Student: The target is a broad-specificity NMP kinase: MAGLHLVGGAPGSGKSTVLPLLAAEPFAAVDFDELLEPGGRLLGTVIASPAASALWPSYNGLWARVVSLLLRAGRPVLVTCPLTPAEWAEATAGVEGLPPAEWARLDCADADRADRLSVRGWQQGRIEGALADARELRRLVDREFTTTGRSPTEVAAELARWVTGGAPGRDRPAGSRPGDHLSS

The starting minibinder is: MKTLDELLLDFADEFGFTLRQQIKYFKEYAKFKKEVNSDGDLSDDEKRERFLKFSEDFRRRAFFG

Structure prediction before any mutation:
Amino acid sequence: MAGLHLVGGAPGSGKSTVLPLLAAEPFAAVDFDELLEPGGRLLGTVIASPAASALWPSYNGLWARVVSLLLRAGRPVLVTCPLTPAEWAEATAGVEGLPPAEWARLDCADADRADRLSVRGWQQGRIEGALADARELRRLVDREFTTTGRSPTEVAAELARWVTGGAPGRDRPAGSRPGDHLSS
Amino acid sequence: MKTLDELLLDFADEFGFTLRQQIKYFKEYAKFKKEVNSDGDLSDDEKRERFLKFSEDFRRRAFFG
Repeated sequence: MAGLHLVGGAPGSGKSTVLPLLAAEPFAAVDFDELLEPGGRLLGTVIASPAASALWPSYNGLWARVVSLLLRAGRPVLVTCPLTPAEWAEATAGVEGLPPAEWARLDCADADRADRLSVRGWQQGRIEGALADARELRRLVDREFTTTGRSPTEVAAELARWVTGGAPGRDRPAGSRPGDHLSS
Repeated sequence: MKTLDELLLDFADEFGFTLRQQIKYFKEYAKFKKEVNSDGDLSDDEKRERFLKFSEDFRRRAFFG
């Protein structure tokens, strides 16, 4: 069965820059939000609203089924997502034949994240929320791919190696040593 | 006077929750709302006081947990 690789990443991690660089790879590289309509909507309802609370379990379940179909077709899958490992386990509890997911986080130093989000025009309160989001992911996911000090192409290559032939699930701080040559 | 739903949206915006944090917050709120509305003895003020505690507890876990 083809492998399943899940990548968490708080806002400002570089996900939107890195993910398109995987488009030509022999695996599906997709973002969890790609099933949503414009404005973050599912069937007309903004998913990040209290009105959508009944839809969230169904949306997670839909993604589990889409992933299952891709894997059954022999296509390895990388999904960038806002879920934790526990939330994915809950969403997949009733889905047979899924392999265990290998988890990583796409991350960067707090200063880089803050700088990137500030350039995007985010207010300080939102930036603080993103920093807290990243800290939570660091507690939950050990494997890291950092965008601090790395070019987007280097990060994409590391992700591709992990998906196509990387080491069996192991805890390590990062795929390679961070350097200064990735810019924010 | 704002409803609990309106306060929820105000707190999410004021605290600057990310999308992932908002989804969790609204999921926990659904359970909270069902619990407090099932207790016929709670006044609107008592529900509001419980909501403020719920929201501050969530923020503490999300930002400092």

None of these binders has been made or tested, so structures and outcomes alike are predictions.

What does arginine in place of the binder's Lys24, which forms a salt bridge from helix 2 to the target's Glu136, do to binding?

Tutor: Predicted binding becomes much stronger, and this is now the working design. Arg24 keeps the bridge, while the binder's Leu19 gains packing against target Pro82, and its Arg20 against target Asp133 and Leu137. The broader charged group may help settle these neighbours.

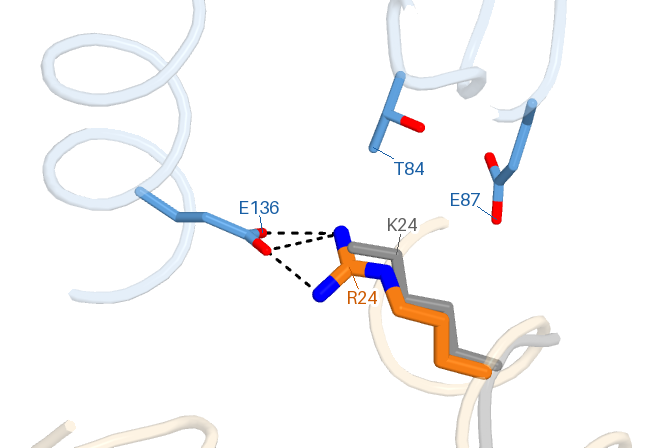
Arginine (orange) in place of binder Lys24 (gray), with target Thr84, Glu87 and Glu136 (blue). Only one of the repeated predictions is pictured each time, with dashes for its possible hydrogen bonds; the text follows the consensus of the predictions, so the two can differ.

Student: Explain the effect of glutamine in place of Leu9, which rests against the target's Pro50 from helix 1.

Tutor: It impairs predicted binding. Glutamine still meets Pro50, but a polar amide probably suits that nonpolar ring less well.

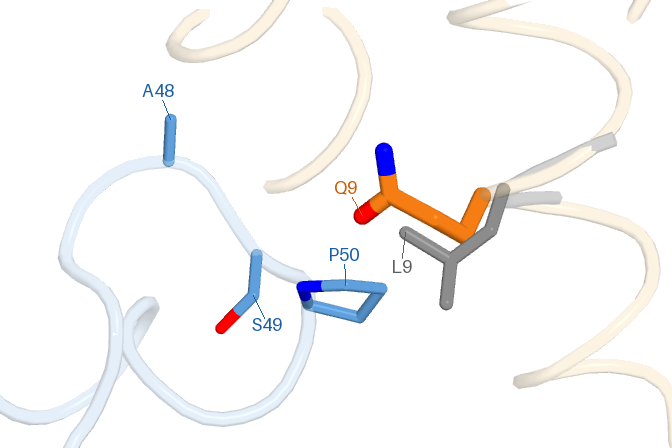
Glutamine in place of binder Leu9, with target Ala48, Ser49 and Pro50.

Student: Pair that swap with alanine in place of Leu8, which also lies against target Pro50, and binding matches the working design. True or false?

Tutor: False; the variant is predicted to bind better, and both swaps carry forward. Ala8 only grazes Pro50, which the binder's Tyr29 now reaches. Binder Arg24 leaves target Glu136 and hydrogen-bonds to the target's Pro82 backbone. Since glutamine alone hurts, alanine appears responsible, perhaps by making room.

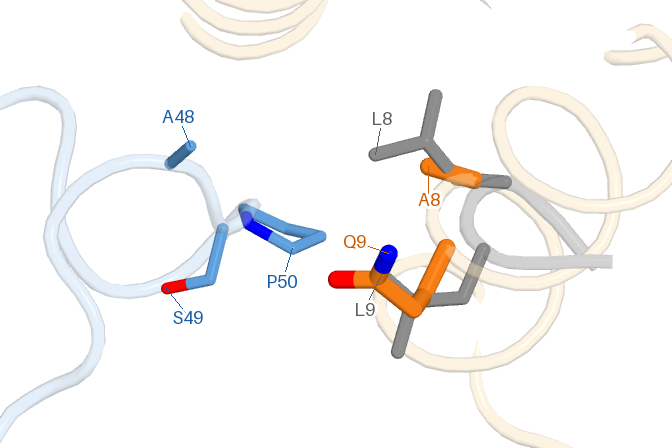
Alanine and glutamine in place of binder Leu8 and Leu9, with target Ala48, Ser49 and Pro50.

Student: Binder Arg20 packs against the target's Pro82, Asp133 and Leu137 and pairs with its Asp133 and Glu136. What follows from glycine in its place?

Tutor: Computed binding becomes much weaker. Glycine hardly reaches Pro82, forms neither salt bridge and may also loosen helix 2.

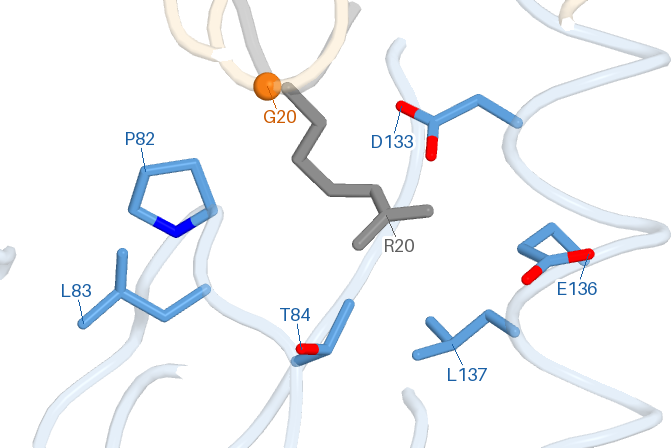
Glycine in place of binder Arg20, with target Pro82, Asp133, Glu136 and Leu137.

Student: Explain the effect of methionine in place of Arg24, which now bonds to the target's Pro82 backbone and pairs with its Glu87.

Tutor: It severely impairs modelled binding. Methionine merely brushes Glu87, and the binder's Leu19 and Arg20 lose packing. Length without charge or hydrogen-bond donors seems insufficient.

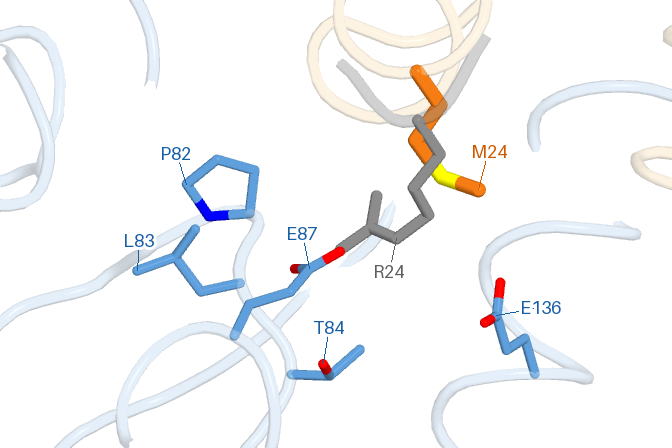
Methionine in place of binder Arg24, with target Pro82, Glu87 and Glu136.

Student: Lysine in place of that same Arg24 binds about equally. True or false?

Tutor: False; it is expected to bind worse. Lysine pairs with target Glu136 instead of Pro82 and Glu87. Arginine's branched tip probably holds two partners more easily.

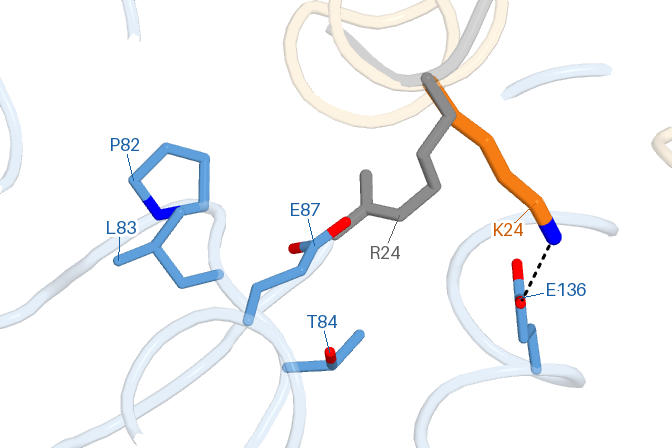
Lysine in place of binder Arg24, with target Pro82, Glu87 and Glu136.

Student: What if that lysine comes with methionine in place of Ile23, which sits against the target's Trp56 and Pro82?

Tutor: Predicted binding becomes much weaker. Met23 contacts target Ile47, Ala48 and Trp56 but leaves Pro82, and Lys24 again takes target Glu136. The drop exceeds that for lysine alone, suggesting that isoleucine's branched shape fits better.

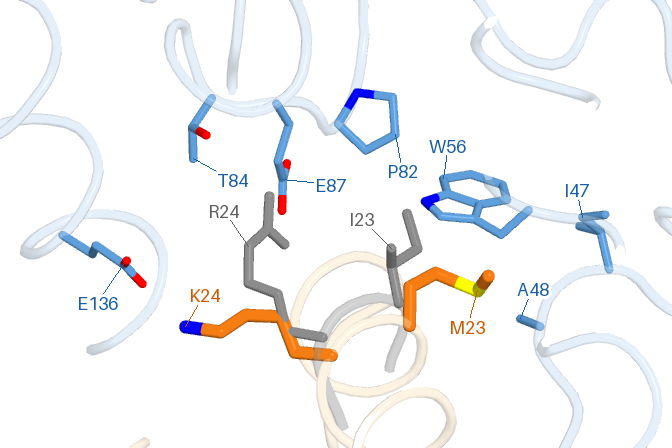
Methionine and lysine in place of binder Ile23 and Arg24, with target Ile47, Trp56, Pro82 and Glu136.

Student: Explain the effect of tryptophan in place of Gln22, which lightly touches the target's Ala48.

Tutor: It greatly impairs predicted binding. The variant has no reliable bound arrangement, so crowding by the large ring is only a guess.

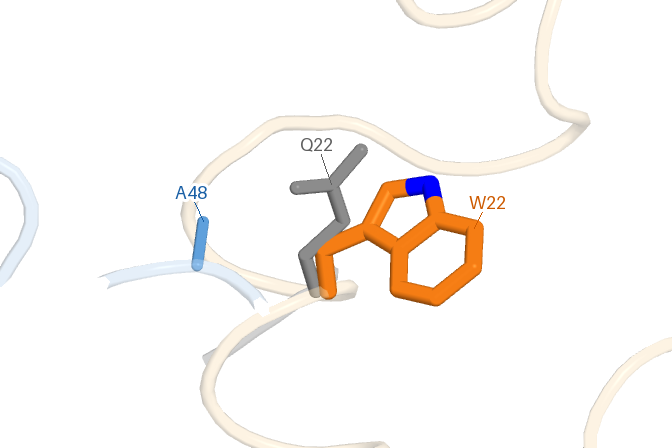
Tryptophan in place of binder Gln22, overlaid on the working design's pose, with target Ala48.

Student: Leucine in place of Arg20, the partner of target Asp133 and Glu136, makes little difference. True or false?

Tutor: False; modelled binding is far worse. Of arginine's contacts, leucine keeps only target Pro82, and binder Arg24 loses its backbone bond there. The acidic patch seems to need a positive charge.

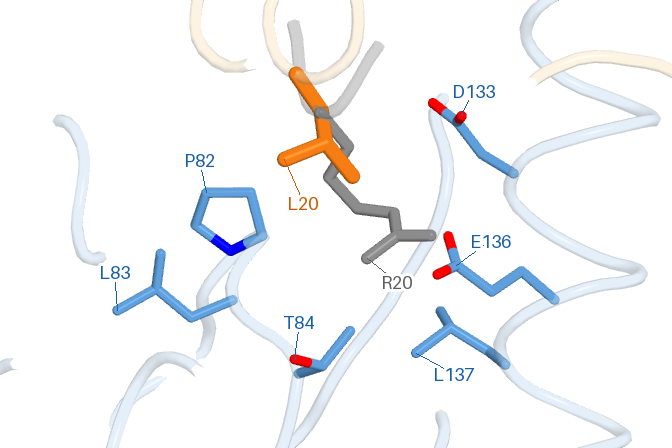
Leucine in place of binder Arg20, with target Pro82, Asp133 and Glu136.

Student: What comes of glutamate in place of Ala30, which grazes target Ser53, plus valine in place of Phe63, which lies against target Glu128 and Gly129?

Tutor: Computed binding becomes much weaker. Val63 keeps a backbone hydrogen bond to target Arg135 but loses the ring's packing, Glu30 skims target Pro50 and Ser53, and binder Arg24 changes partners. Either swap could be responsible.

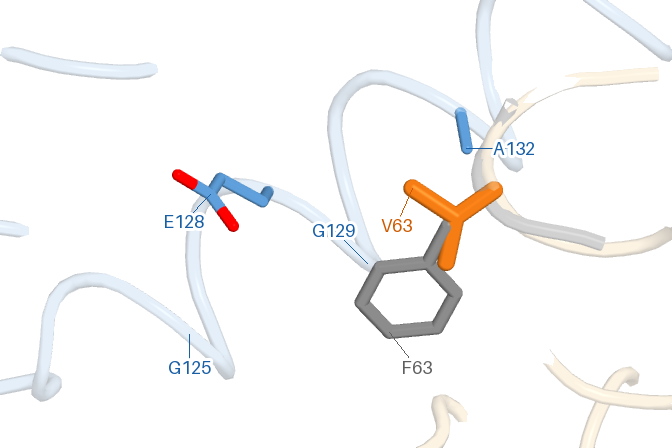
Valine in place of binder Phe63, with target Gly125, Glu128, Gly129 and Ala132.

Student: Explain the effect of lysine in place of Phe15, a helix 1 residue just reaching target Gly125.

Tutor: It enhances predicted binding and joins the working design. Lysine touches Gly125 just as faintly, so the contacts do not explain the gain.

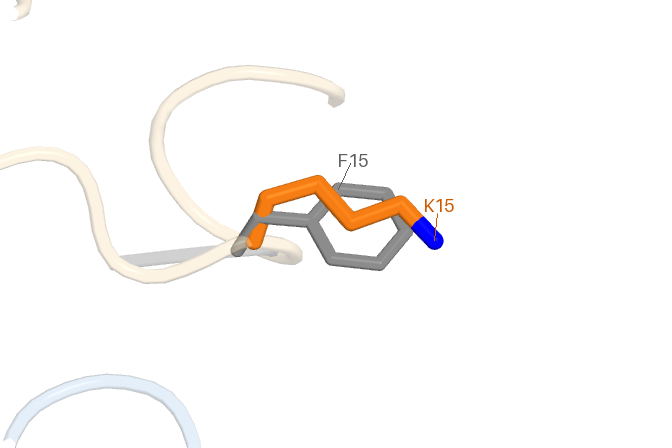
Lysine in place of binder Phe15, with no target residue near enough to draw.

Student: Leucine in place of Ala62, which brushes target Ala132 from helix 3, leaves binding about equal. True or false?

Tutor: False; the variant is predicted to bind worse. Leucine adds no packing, binder Phe63 loses its bond to target Arg135, and binder Arg24 trades target Pro82 and Glu87 for Glu136. The bulk may shift the binder.

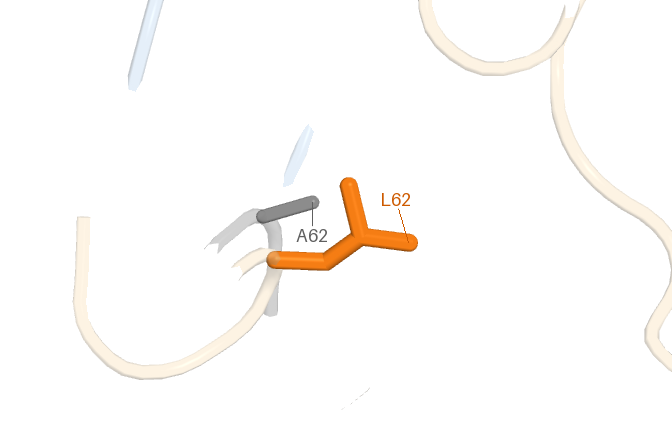
Leucine in place of binder Ala62, with no target residue near enough to draw.

Student: What happens with lysine in place of Arg59, which scarcely meets target Glu128?

Tutor: Predicted binding is essentially unchanged, so Arg59 stays. Lysine makes no lasting contact, and binder Lys27 loses its salt bridge to target Glu90, apparently at little cost.

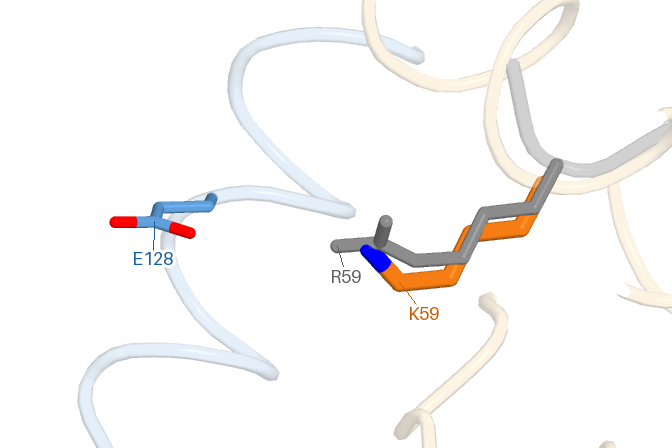
Lysine in place of binder Arg59, with target Glu128.

Student: Explain the effect of alanine in place of Leu19, which leans on target Pro82.

Tutor: It leaves computed binding about the same, and Leu19 stays. Alanine loses the contact, but the binder's Arg20 and Ile23 may cover that proline well enough.

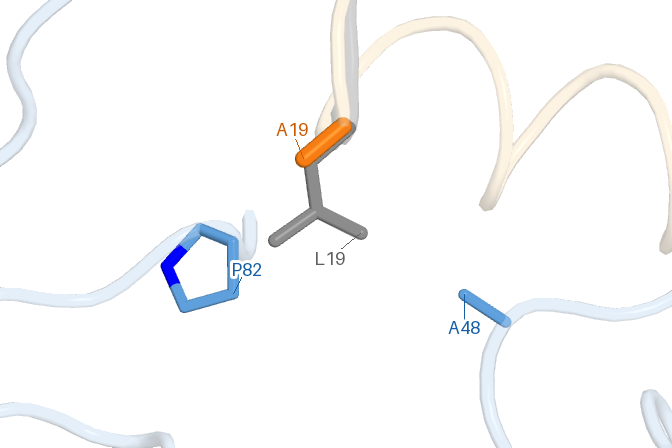
Alanine in place of binder Leu19, with target Ala48 and Pro82.

Student: Glutamine in place of Gly16, a loop residue skimming target Gly125, Arg126 and Gly129, binds about equally. True or false?

Tutor: False; predicted binding is far worse, although glutamine packs against Gly125 and Arg126 and bonds to the latter's backbone. The contacts do not explain this; the loop may need a backbone shape that favors glycine.

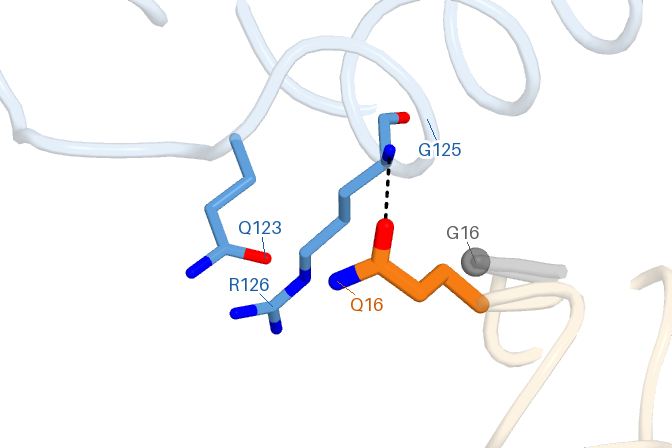
Glutamine in place of binder Gly16, with target Gln123, Gly125 and Arg126.

Student: What results from glycine in place of Arg24, the partner of target Pro82 and Glu87, plus glutamate in place of Arg59, near target Glu128?

Tutor: Modelled binding becomes much weaker. Neither new residue holds a target contact, and binder Arg20 loses a hydrogen bond to the Pro82 backbone. Earlier swaps make losing Arg24 the likelier cause, though this variant cannot separate the two.

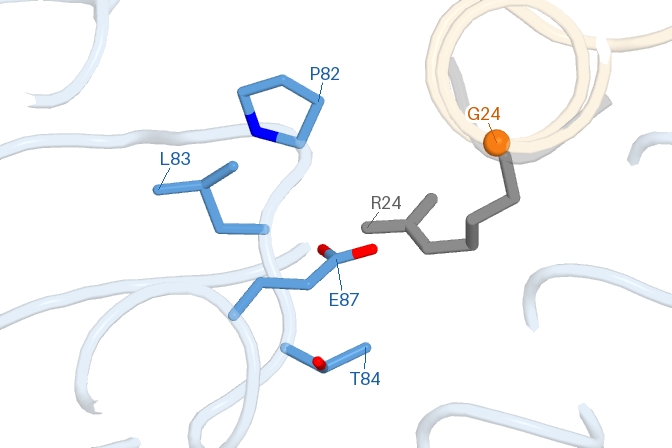
Glycine in place of binder Arg24, with target Pro82, Leu83, Thr84 and Glu87.

Student: Explain the effect of valine in place of Arg20, which spans target Pro82, Asp133, Glu136 and Leu137.

Tutor: It sharply impairs predicted binding. Valine retains only packing against Pro82, and the binder's Leu19, Ile23 and Arg24 lose their hold on that proline. As with glycine and leucine, lost charge and reach are the likely reason.

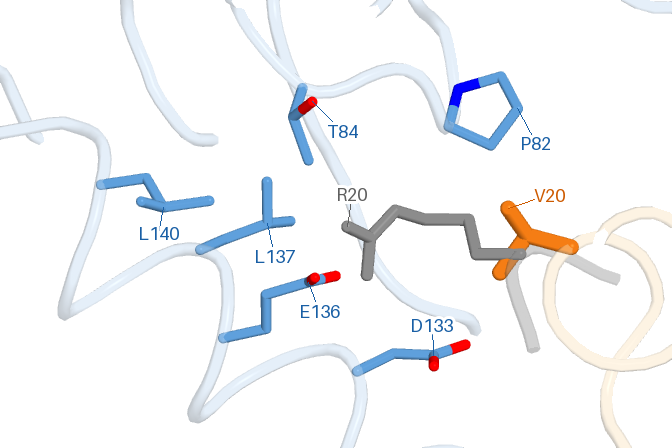
Valine in place of binder Arg20, with target Pro82, Asp133, Glu136 and Leu137.

Student: Which design is best overall?

Tutor: The one carrying Ala8, Gln9, Lys15 and Arg24. It is predicted to bind far better than the start, with a confidently modelled interface: MKTLDELAQDFADEKGFTLRQQIRYFKEYAKFKKEVNSDGDLSDDEKRERFLKFSEDFRRRAFFG

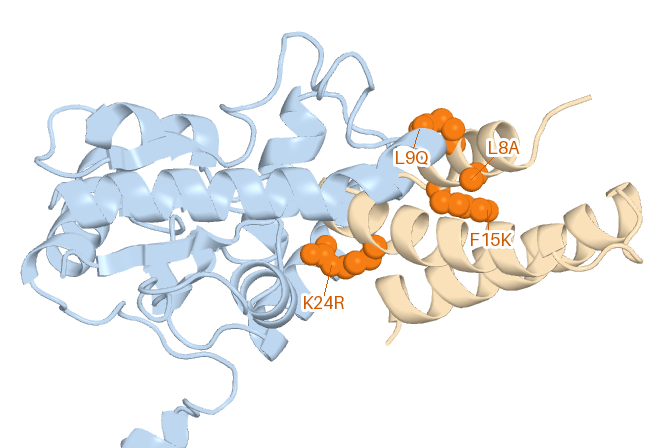
The final complex, with the target pale blue, the binder pale orange and the changed side chains as orange spheres.

Student: What does this target want from a binder?

Tutor: The predictions favor two arginines on helix 2: Arg20 for the target's Asp133 and Glu136, and Arg24 for its Glu87, both also bonding to its Pro82 backbone. They appear to prefer branched, nonpolar Ile23 against target Trp56 and Pro82, and possibly aromatic Phe63 against target Glu128, Gly129 and Ala132, though both are varied only in paired swaps.

Elsewhere on the binder, they favor glycine at 16, small residues at 8 and 62, and lysine over phenylalanine at 15, while tolerating alanine at 19 and lysine at 59. They disfavor uncharged residues at 20 or 24, even lysine at 24, tryptophan at 22, and glutamine at 9 without alanine at 8.